User: The target is the cell division protein FtsJ from Paenibacillaceae.

Target sequence: MTNTENKPKIHLYMDDWRPCPEGFALARTGEECLTLLRDCEVGILSLDHEMGPDEPSGSEVAARIVANGTFPKEIYLHTSSEYGRRSMYEILYAGKPEHVILHRDSMPEDVRRRAAAEQSQS

Starting minibinder: NNEEESGEGEERDEELANWAKEFLENLVNRLREMGETDVAESIEEGLKKVKSKSEMIKFLRELQSKFKSKRLVSIYAEVILDQLQ

Here is the predicted structure of the unmutated complex.
Amino acid sequence: MTNTENKPKIHLYMDDWRPCPEGFALARTGEECLTLLRDCEVGILSLDHEMGPDEPSGSEVAARIVANGTFPKEIYLHTSSEYGRRSMYEILYAGKPEHVILHRDSMPEDVRRRAAAEQSQS
Amino acid sequence: NNEEESGEGEERDEELANWAKEFLENLVNRLREMGETDVAESIEEGLKKVKSKSEMIKFLRELQSKFKSKRLVSIYAEVILDQLQ
Repeated sequence: MTNTENKPKIHLYMDDWRPCPEGFALARTGEECLTLLRDCEVGILSLDHEMGPDEPSGSEVAARIVANGTFPKEIYLHTSSEYGRRSMYEILYAGKPEHVILHRDSMPEDVRRRAAAEQSQS
Repeated sequence: NNEEESGEGEERDEELANWAKEFLENLVNRLREMGETDVAESIEEGLKKVKSKSEMIKFLRELQSKFKSKRLVSIYAEVILDQLQ
């Protein structure tokens, strides 16, 4: 039997340049993001679309999440690209399990604070 | 009366150290899948010498320093450090 029940519980922020919010693990590439989704129990995932010219976009990462079935519990989209936002949302909405919560927008402030506070959990 | 002052505290530290070792084995597996065999072997060998929570913390910080160019190593190390501290 595997020890998958002992996966660390994290929140995950995928972005190629922005500073990482407190309480989140930082993925600077789609590969890093997808790897952590495989090995960790991810609560909140916040995705950017534009990841640099030589890296998979957030839409490509979203398609890989769907194909692999490696969903977090809850997804936010923090892209400034309206095309990217729509593309990621449509891919994830079509492929997600019923229980995965998908948001169109970036994390509101209260969500960021809650995630940060969870690090001091005993 | 309690004669094992070191009972629950040390047992939890061992559980955390063992958990950290298991999670680092996942990292080793991912590195091998990516063709980073030398990095994976270096981590496996260093891990054999870690026996305590304090040694694990030191080892993780050394990994972050030694393998700066391999961000996945730093990411996994930071995930563990957040749990140990």

All structures and mutation effects here are inferred from computer predictions, not measured. What does R30Y do in the first round?

Model: R30Y comes out behind the starting design in the prediction. Arg30, on binder helix 1, rests against the target's Thr35 and Arg38. Tyrosine instead hydrogen-bonds to target Glu31, while binder Glu33 loses its salt bridge to target Arg38 and binder Leu72 leaves target Thr35. Those losses seem to outweigh any relief from separating two positive charges. The starting design remains the parent.

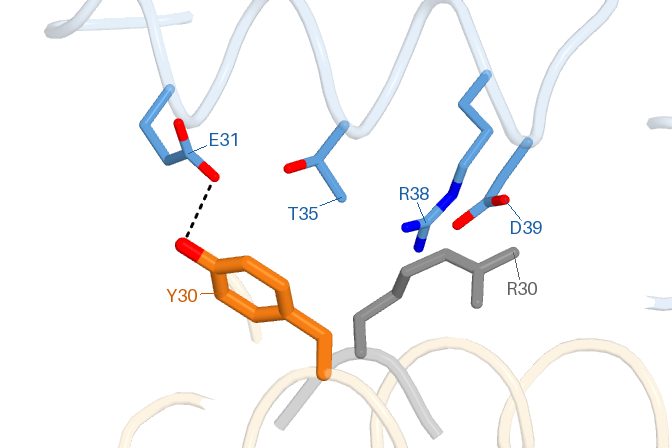
R30Y near target Glu31, Thr35, Arg38 and Asp39, with the old side chain gray, the new one orange and target residues blue. Here and below, any dashes link polar atoms that lie close in one sampled model; the description keeps to bonds found in a majority of the models.

User: What about M34L with I75D?

Model: The pair falls far behind in the prediction. In the parent, Met34 on helix 1 touches target Glu31, and Ile75 on helix 4 lies against target Glu32 and Leu36. The variant cannot be placed reliably. An aspartate beside an acid and a hydrophobic leucine is a plausible cause, though the two mutations are not separated.

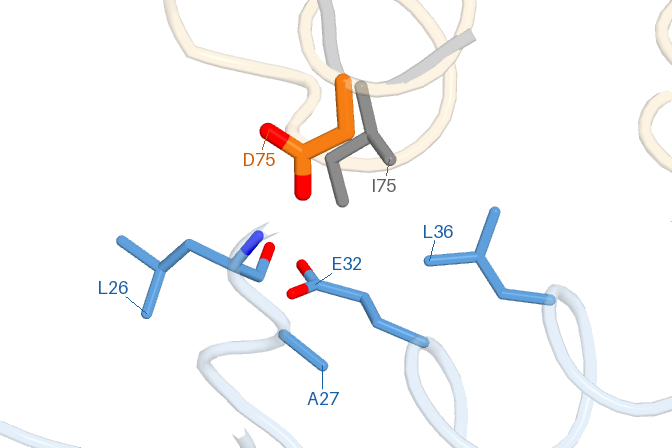
I75D laid onto the parent's pose, with target Leu26, Ala27, Glu32 and Leu36.

User: How does R71M fare?

Model: It comes out far behind. Arg71, on binder helix 4, forms a salt bridge with target Glu32, hydrogen-bonds to the backbone of target Leu26 and lies along target Arg28. Methionine is long but offers neither the charge nor the hydrogen-bond donors, which may be why no dependable binding mode emerges.

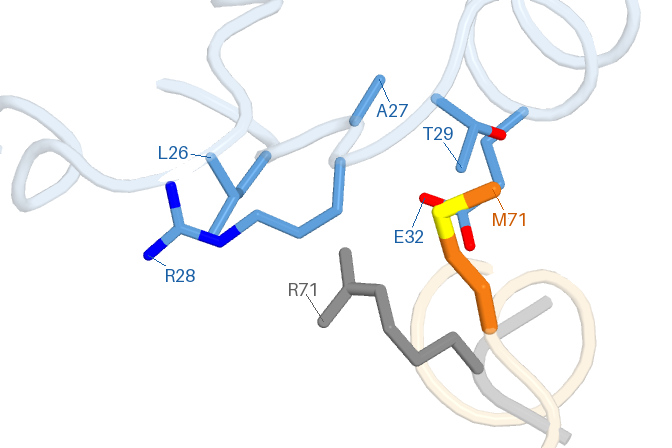
R71M overlaid on the parent's pose, beside target Leu26, Arg28 and Glu32.

User: And Y76N?

Model: The prediction puts it far behind the parent. Tyr76, on binder helix 4, fits against the target's Thr35, Leu36 and Asp39 and hydrogen-bonds to that aspartate. The variant's placement is uncertain, but asparagine is probably too short to cover this surface and reach the same partner.

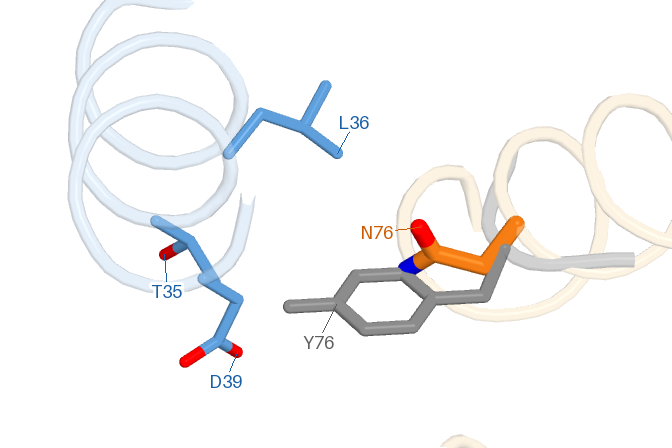
Y76N set on the parent's pose, with target Thr35, Leu36 and Asp39.

User: What happens with F23Y?

Model: This mutation also lands far behind. Phe23, on binder helix 1, nestles against the target's Pro8, Asp39 and Cys40. Tyrosine adds only a hydroxyl, yet the complex no longer has a trustworthy arrangement. The site may lack room for that group, or bury it without a suitable partner.

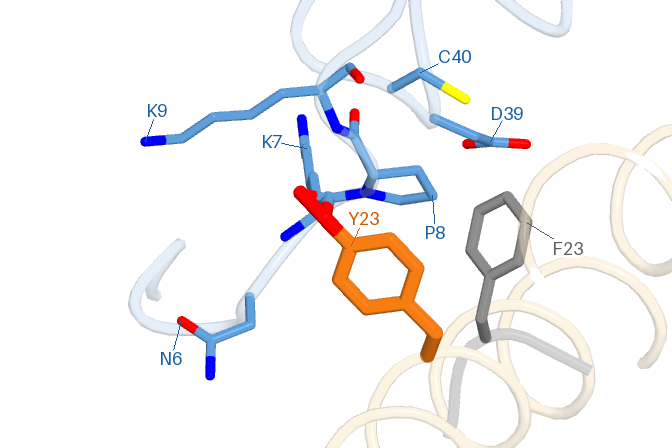
F23Y among target residues including Pro8, Asp39 and Cys40.

User: How do R30W and E33Y do together?

Model: They trail by a wide margin in the prediction. Both sit on binder helix 1, where Arg30 meets target Thr35 and Arg38, and Glu33 pairs with that same arginine. Two bulky aromatics remove the charge pairing and may crowd the site, but without a reliable structure or either mutation alone, their shares are unknown.

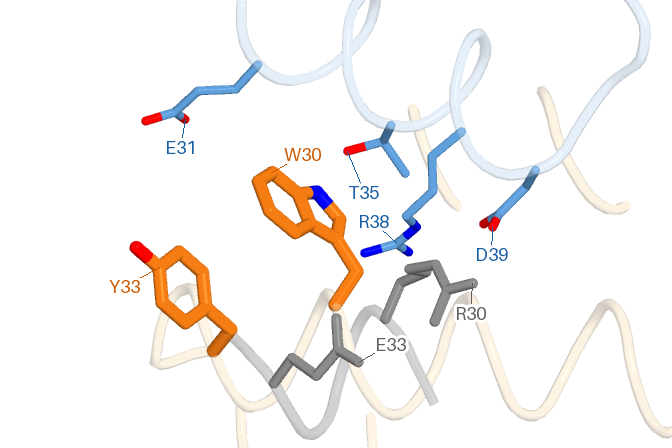
R30W and E33Y with target Glu31, Thr35, Arg38 and Asp39.

User: What about E22A plus L72N?

Model: That variant comes out far behind. Binder Glu22, on helix 1, only grazes target Asn3, whereas Leu72, on helix 4, sits against target Glu32 and Thr35. Neither replacement keeps a lasting contact, and the binder shifts. Its Val79 reaches target Leu36, but its Trp19 loses a hydrogen bond to the target's Asn6 backbone, and its Arg30 and Glu33 part from target Thr35 and Arg38, respectively. Losing the leucine's nonpolar support is a likely cause, though this round does not isolate it.

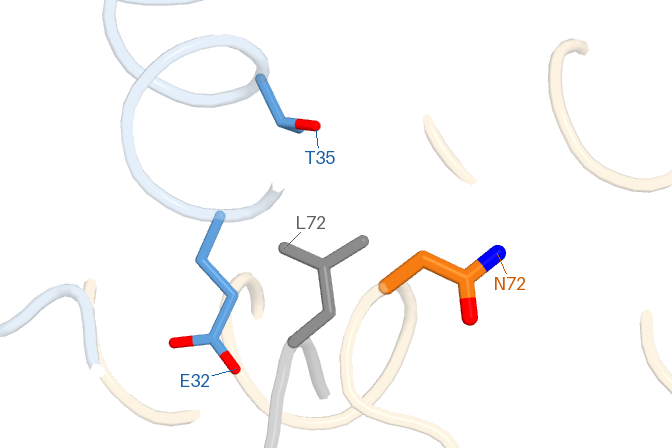
L72N beside target Glu32 and Thr35.

User: And F23D with R30Q?

Model: These finish far behind too, with no convincing placement. Aspartate replaces the binder's ring against target Pro8, Asp39 and Cys40, and could be repelled by Asp39. Glutamine shortens and neutralizes the side chain facing target Thr35 and Arg38. Either may contribute.

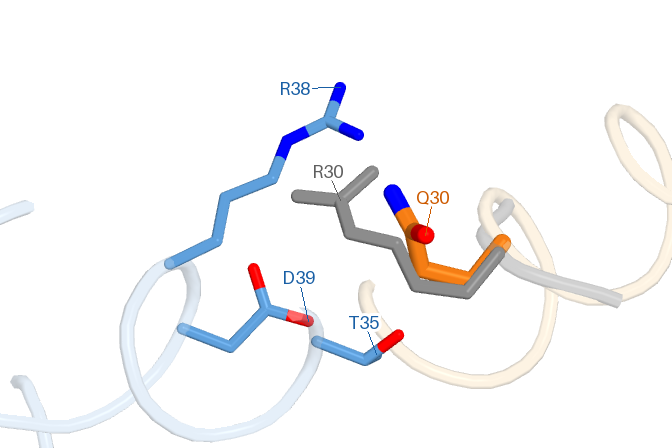
R30Q laid onto the parent's pose, near target Thr35, Arg38 and Asp39.

User: What does I75T do?

Model: It comes out behind in the prediction. The binder's isoleucine touches both Glu32 and Leu36 on the target, while threonine keeps only Leu36. Threonine is similarly branched but smaller and more polar, which suggests that this position needs hydrophobic bulk.

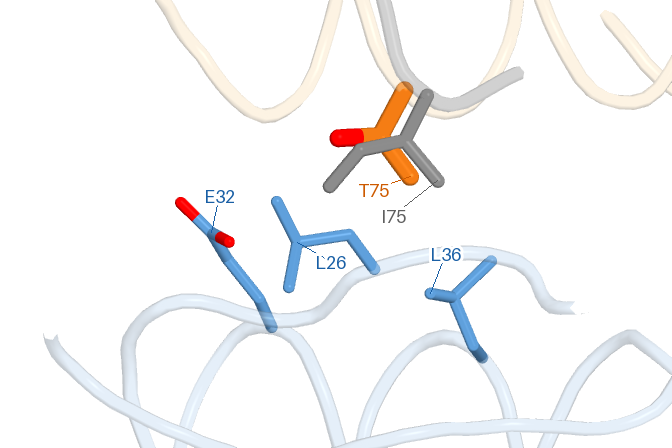
I75T with target Leu26, Glu32 and Leu36.

User: How about R71Q?

Model: R71Q ends up far behind. Glutamine still lies against target Arg28 and Glu32, but the salt bridge to Glu32 and the hydrogen bond to the target's Leu26 backbone are gone. As with methionine, filling the space appears insufficient, and arginine's polar bonds seem worth the nearby like charge.

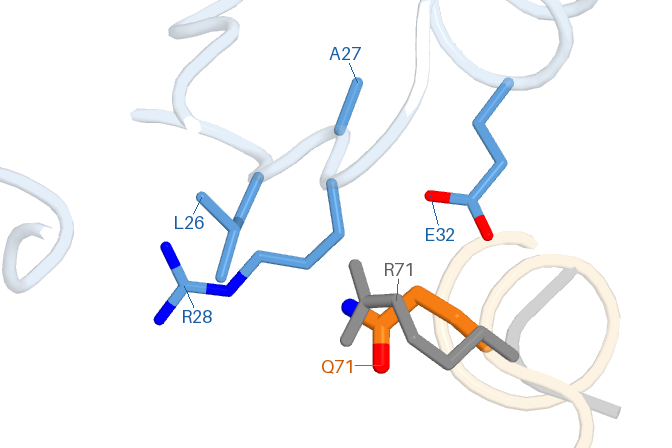
R71Q beside target Leu26, Ala27, Arg28 and Glu32.

User: What comes of E14R?

Model: It comes out ahead in the prediction and becomes the new parent. Neither side chain at this position on binder helix 1 touches the target consistently. Elsewhere, binder Gln83 gains a hydrogen bond to the backbone of target Lys9, while binder Trp19 loses its bond to the backbone of target Asn6. That trade does not clearly explain the gain.

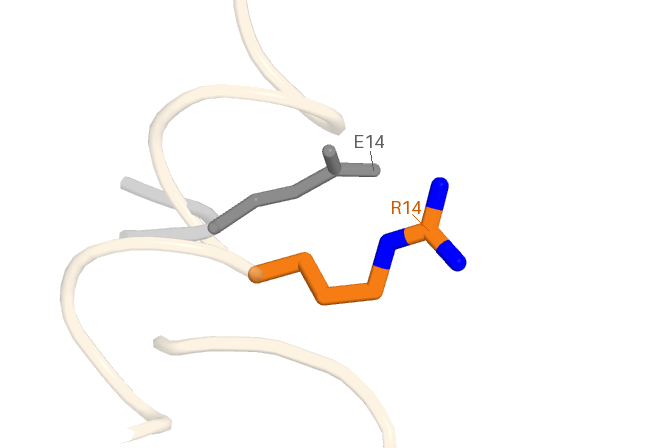
E14R, with no target residue close enough to draw.

User: On that parent, what do R30H and Y76M do?

Model: Together they drop far behind, leaving the binding mode unresolved. In this parent, Arg30 touches target Thr35 and Arg38 and forms a salt bridge with target Asp39, which also accepts a hydrogen bond from binder Tyr76. A mostly neutral histidine and a methionine would probably give up both bonds to that aspartate.

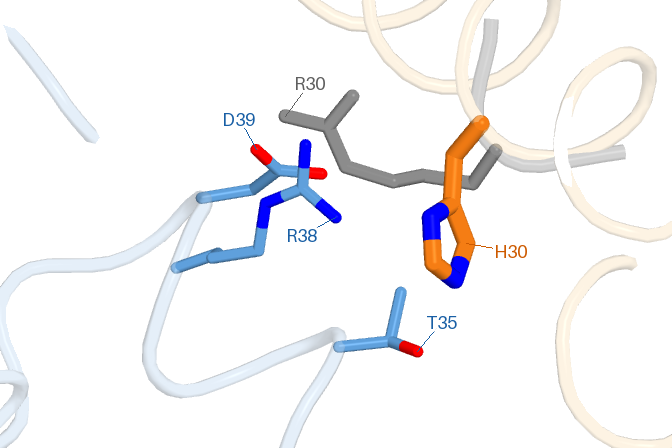
R30H overlaid on the parent's pose, with target Thr35, Arg38 and Asp39.

User: And N18E?

Model: The prediction places it behind the parent. Position 18, on binder helix 1, has no persistent target contact before or after. The hydrogen bond from binder Gln83 to the target's Lys9 backbone disappears, but the contacts do not reveal why.

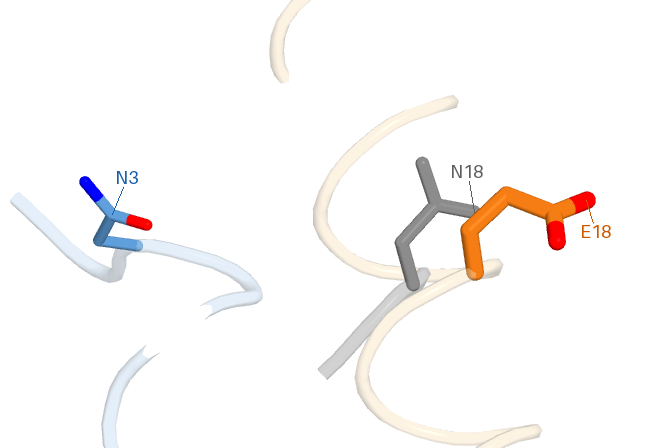
N18E with target Asn3.

User: How does E22A fare with R71F?

Model: Far behind the parent, and with no reliable structure. Binder Glu22 merely brushes target Asn3, while phenylalanine cannot reproduce binder Arg71's bonds to target Glu32 and Leu26. The result fits the other replacements of that arginine, although E22A may contribute.

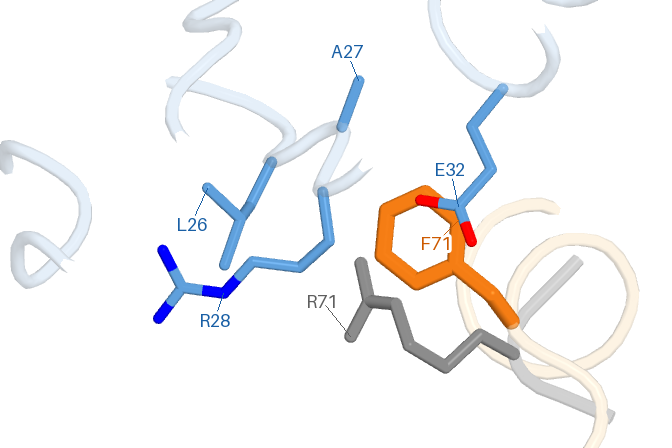
R71F set on the parent's pose, near target Leu26, Arg28 and Glu32.

User: What about E15L and R30A?

Model: This pair comes out far behind in the prediction. On binder helix 1, Leu15 skims target Thr2 and Thr4 where glutamate had no regular contact, and Ala30 hardly reaches target Thr35 and Arg38 and cannot pair with target Asp39. The binder's Trp19, Leu72 and Ile75 pick up target Thr4, Leu36 and Ala25, respectively. However, its Arg71 loses the hydrogen bond to target Leu26, and its Tyr76 and Val79 leave target Thr35 and Ile10. The new contacts apparently fail to compensate.

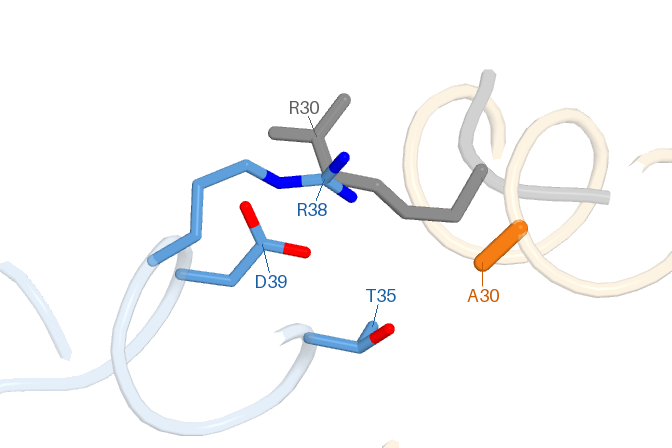
R30A beside target Thr35, Arg38 and Asp39.

User: What happens with W19M and V79I?

Model: They come out ahead, and both are kept. On binder helix 1, Trp19 touches only target Pro8, whereas methionine lies along the target loop at Asn6, Lys7 and Pro8. On helix 4, Ile79 retains valine's contacts with target Pro8 and Ile10 and adds Ala25, though binder Leu72 loses touch with target Glu32. A flexible chain may follow the loop better, and an extra carbon may fill nonpolar space, but neither mutation can be credited alone.

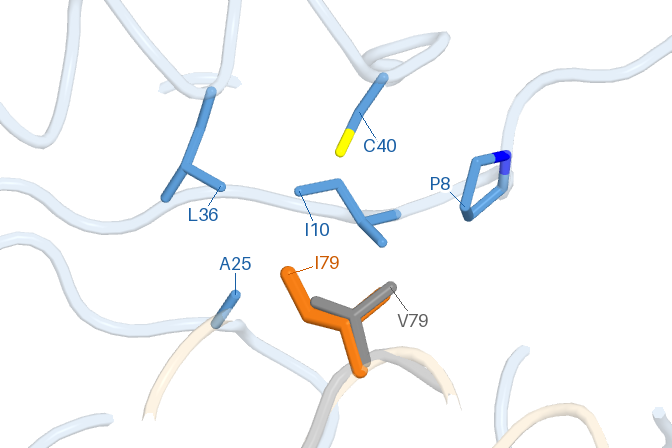
V79I among target residues including Pro8, Ile10 and Ala25.

User: Which design is best overall, and what does this target want from a binder?

Model: The best carries E14R, W19M and V79I. It comes out far ahead of the start, with a confidently predicted interface.

Final sequence: NNEEESGEGEERDRELANMAKEFLENLVNRLREMGETDVAESIEEGLKKVKSKSEMIKFLRELQSKFKSKRLVSIYAEIILDQLQ

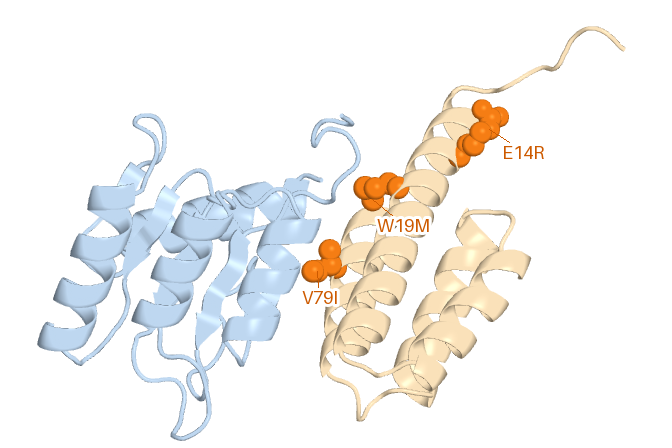
The final complex, with the target pale blue, the binder pale orange and the side chains changed by E14R, W19M and V79I as orange spheres.

The predictions favor a hydrophobic center on binder helices 1 and 4. Phe23 covers target Pro8 and Cys40, while Leu72, Ile75 and Tyr76 together cover the target helix at Glu32, Thr35 and Leu36. Flexible Met19 and branched Ile79, favored as a pair, extend this surface over the target's Asn6 to Pro8, Ile10 and Ala25.

Around that center they favor matched polar partners: binder Arg71 for target Glu32 and the Leu26 backbone, binder Tyr76 and Arg30 for target Asp39, and binder Glu33 for target Arg38. Binder Glu22 and Gln83 add hydrogen bonds to target Asn6 and the Lys9 backbone. Away from direct contact, arginine at binder position 14 and asparagine at 18 are each preferred to glutamate, for unclear reasons.

In the binder, the predictions argue against neutral replacements for Arg71, a hydroxyl on Phe23, tyrosine at 30, and small polar residues at 75 or 76. Paired mutations suggest similar caution about making Leu72 polar or giving up the charges at 30 and 33.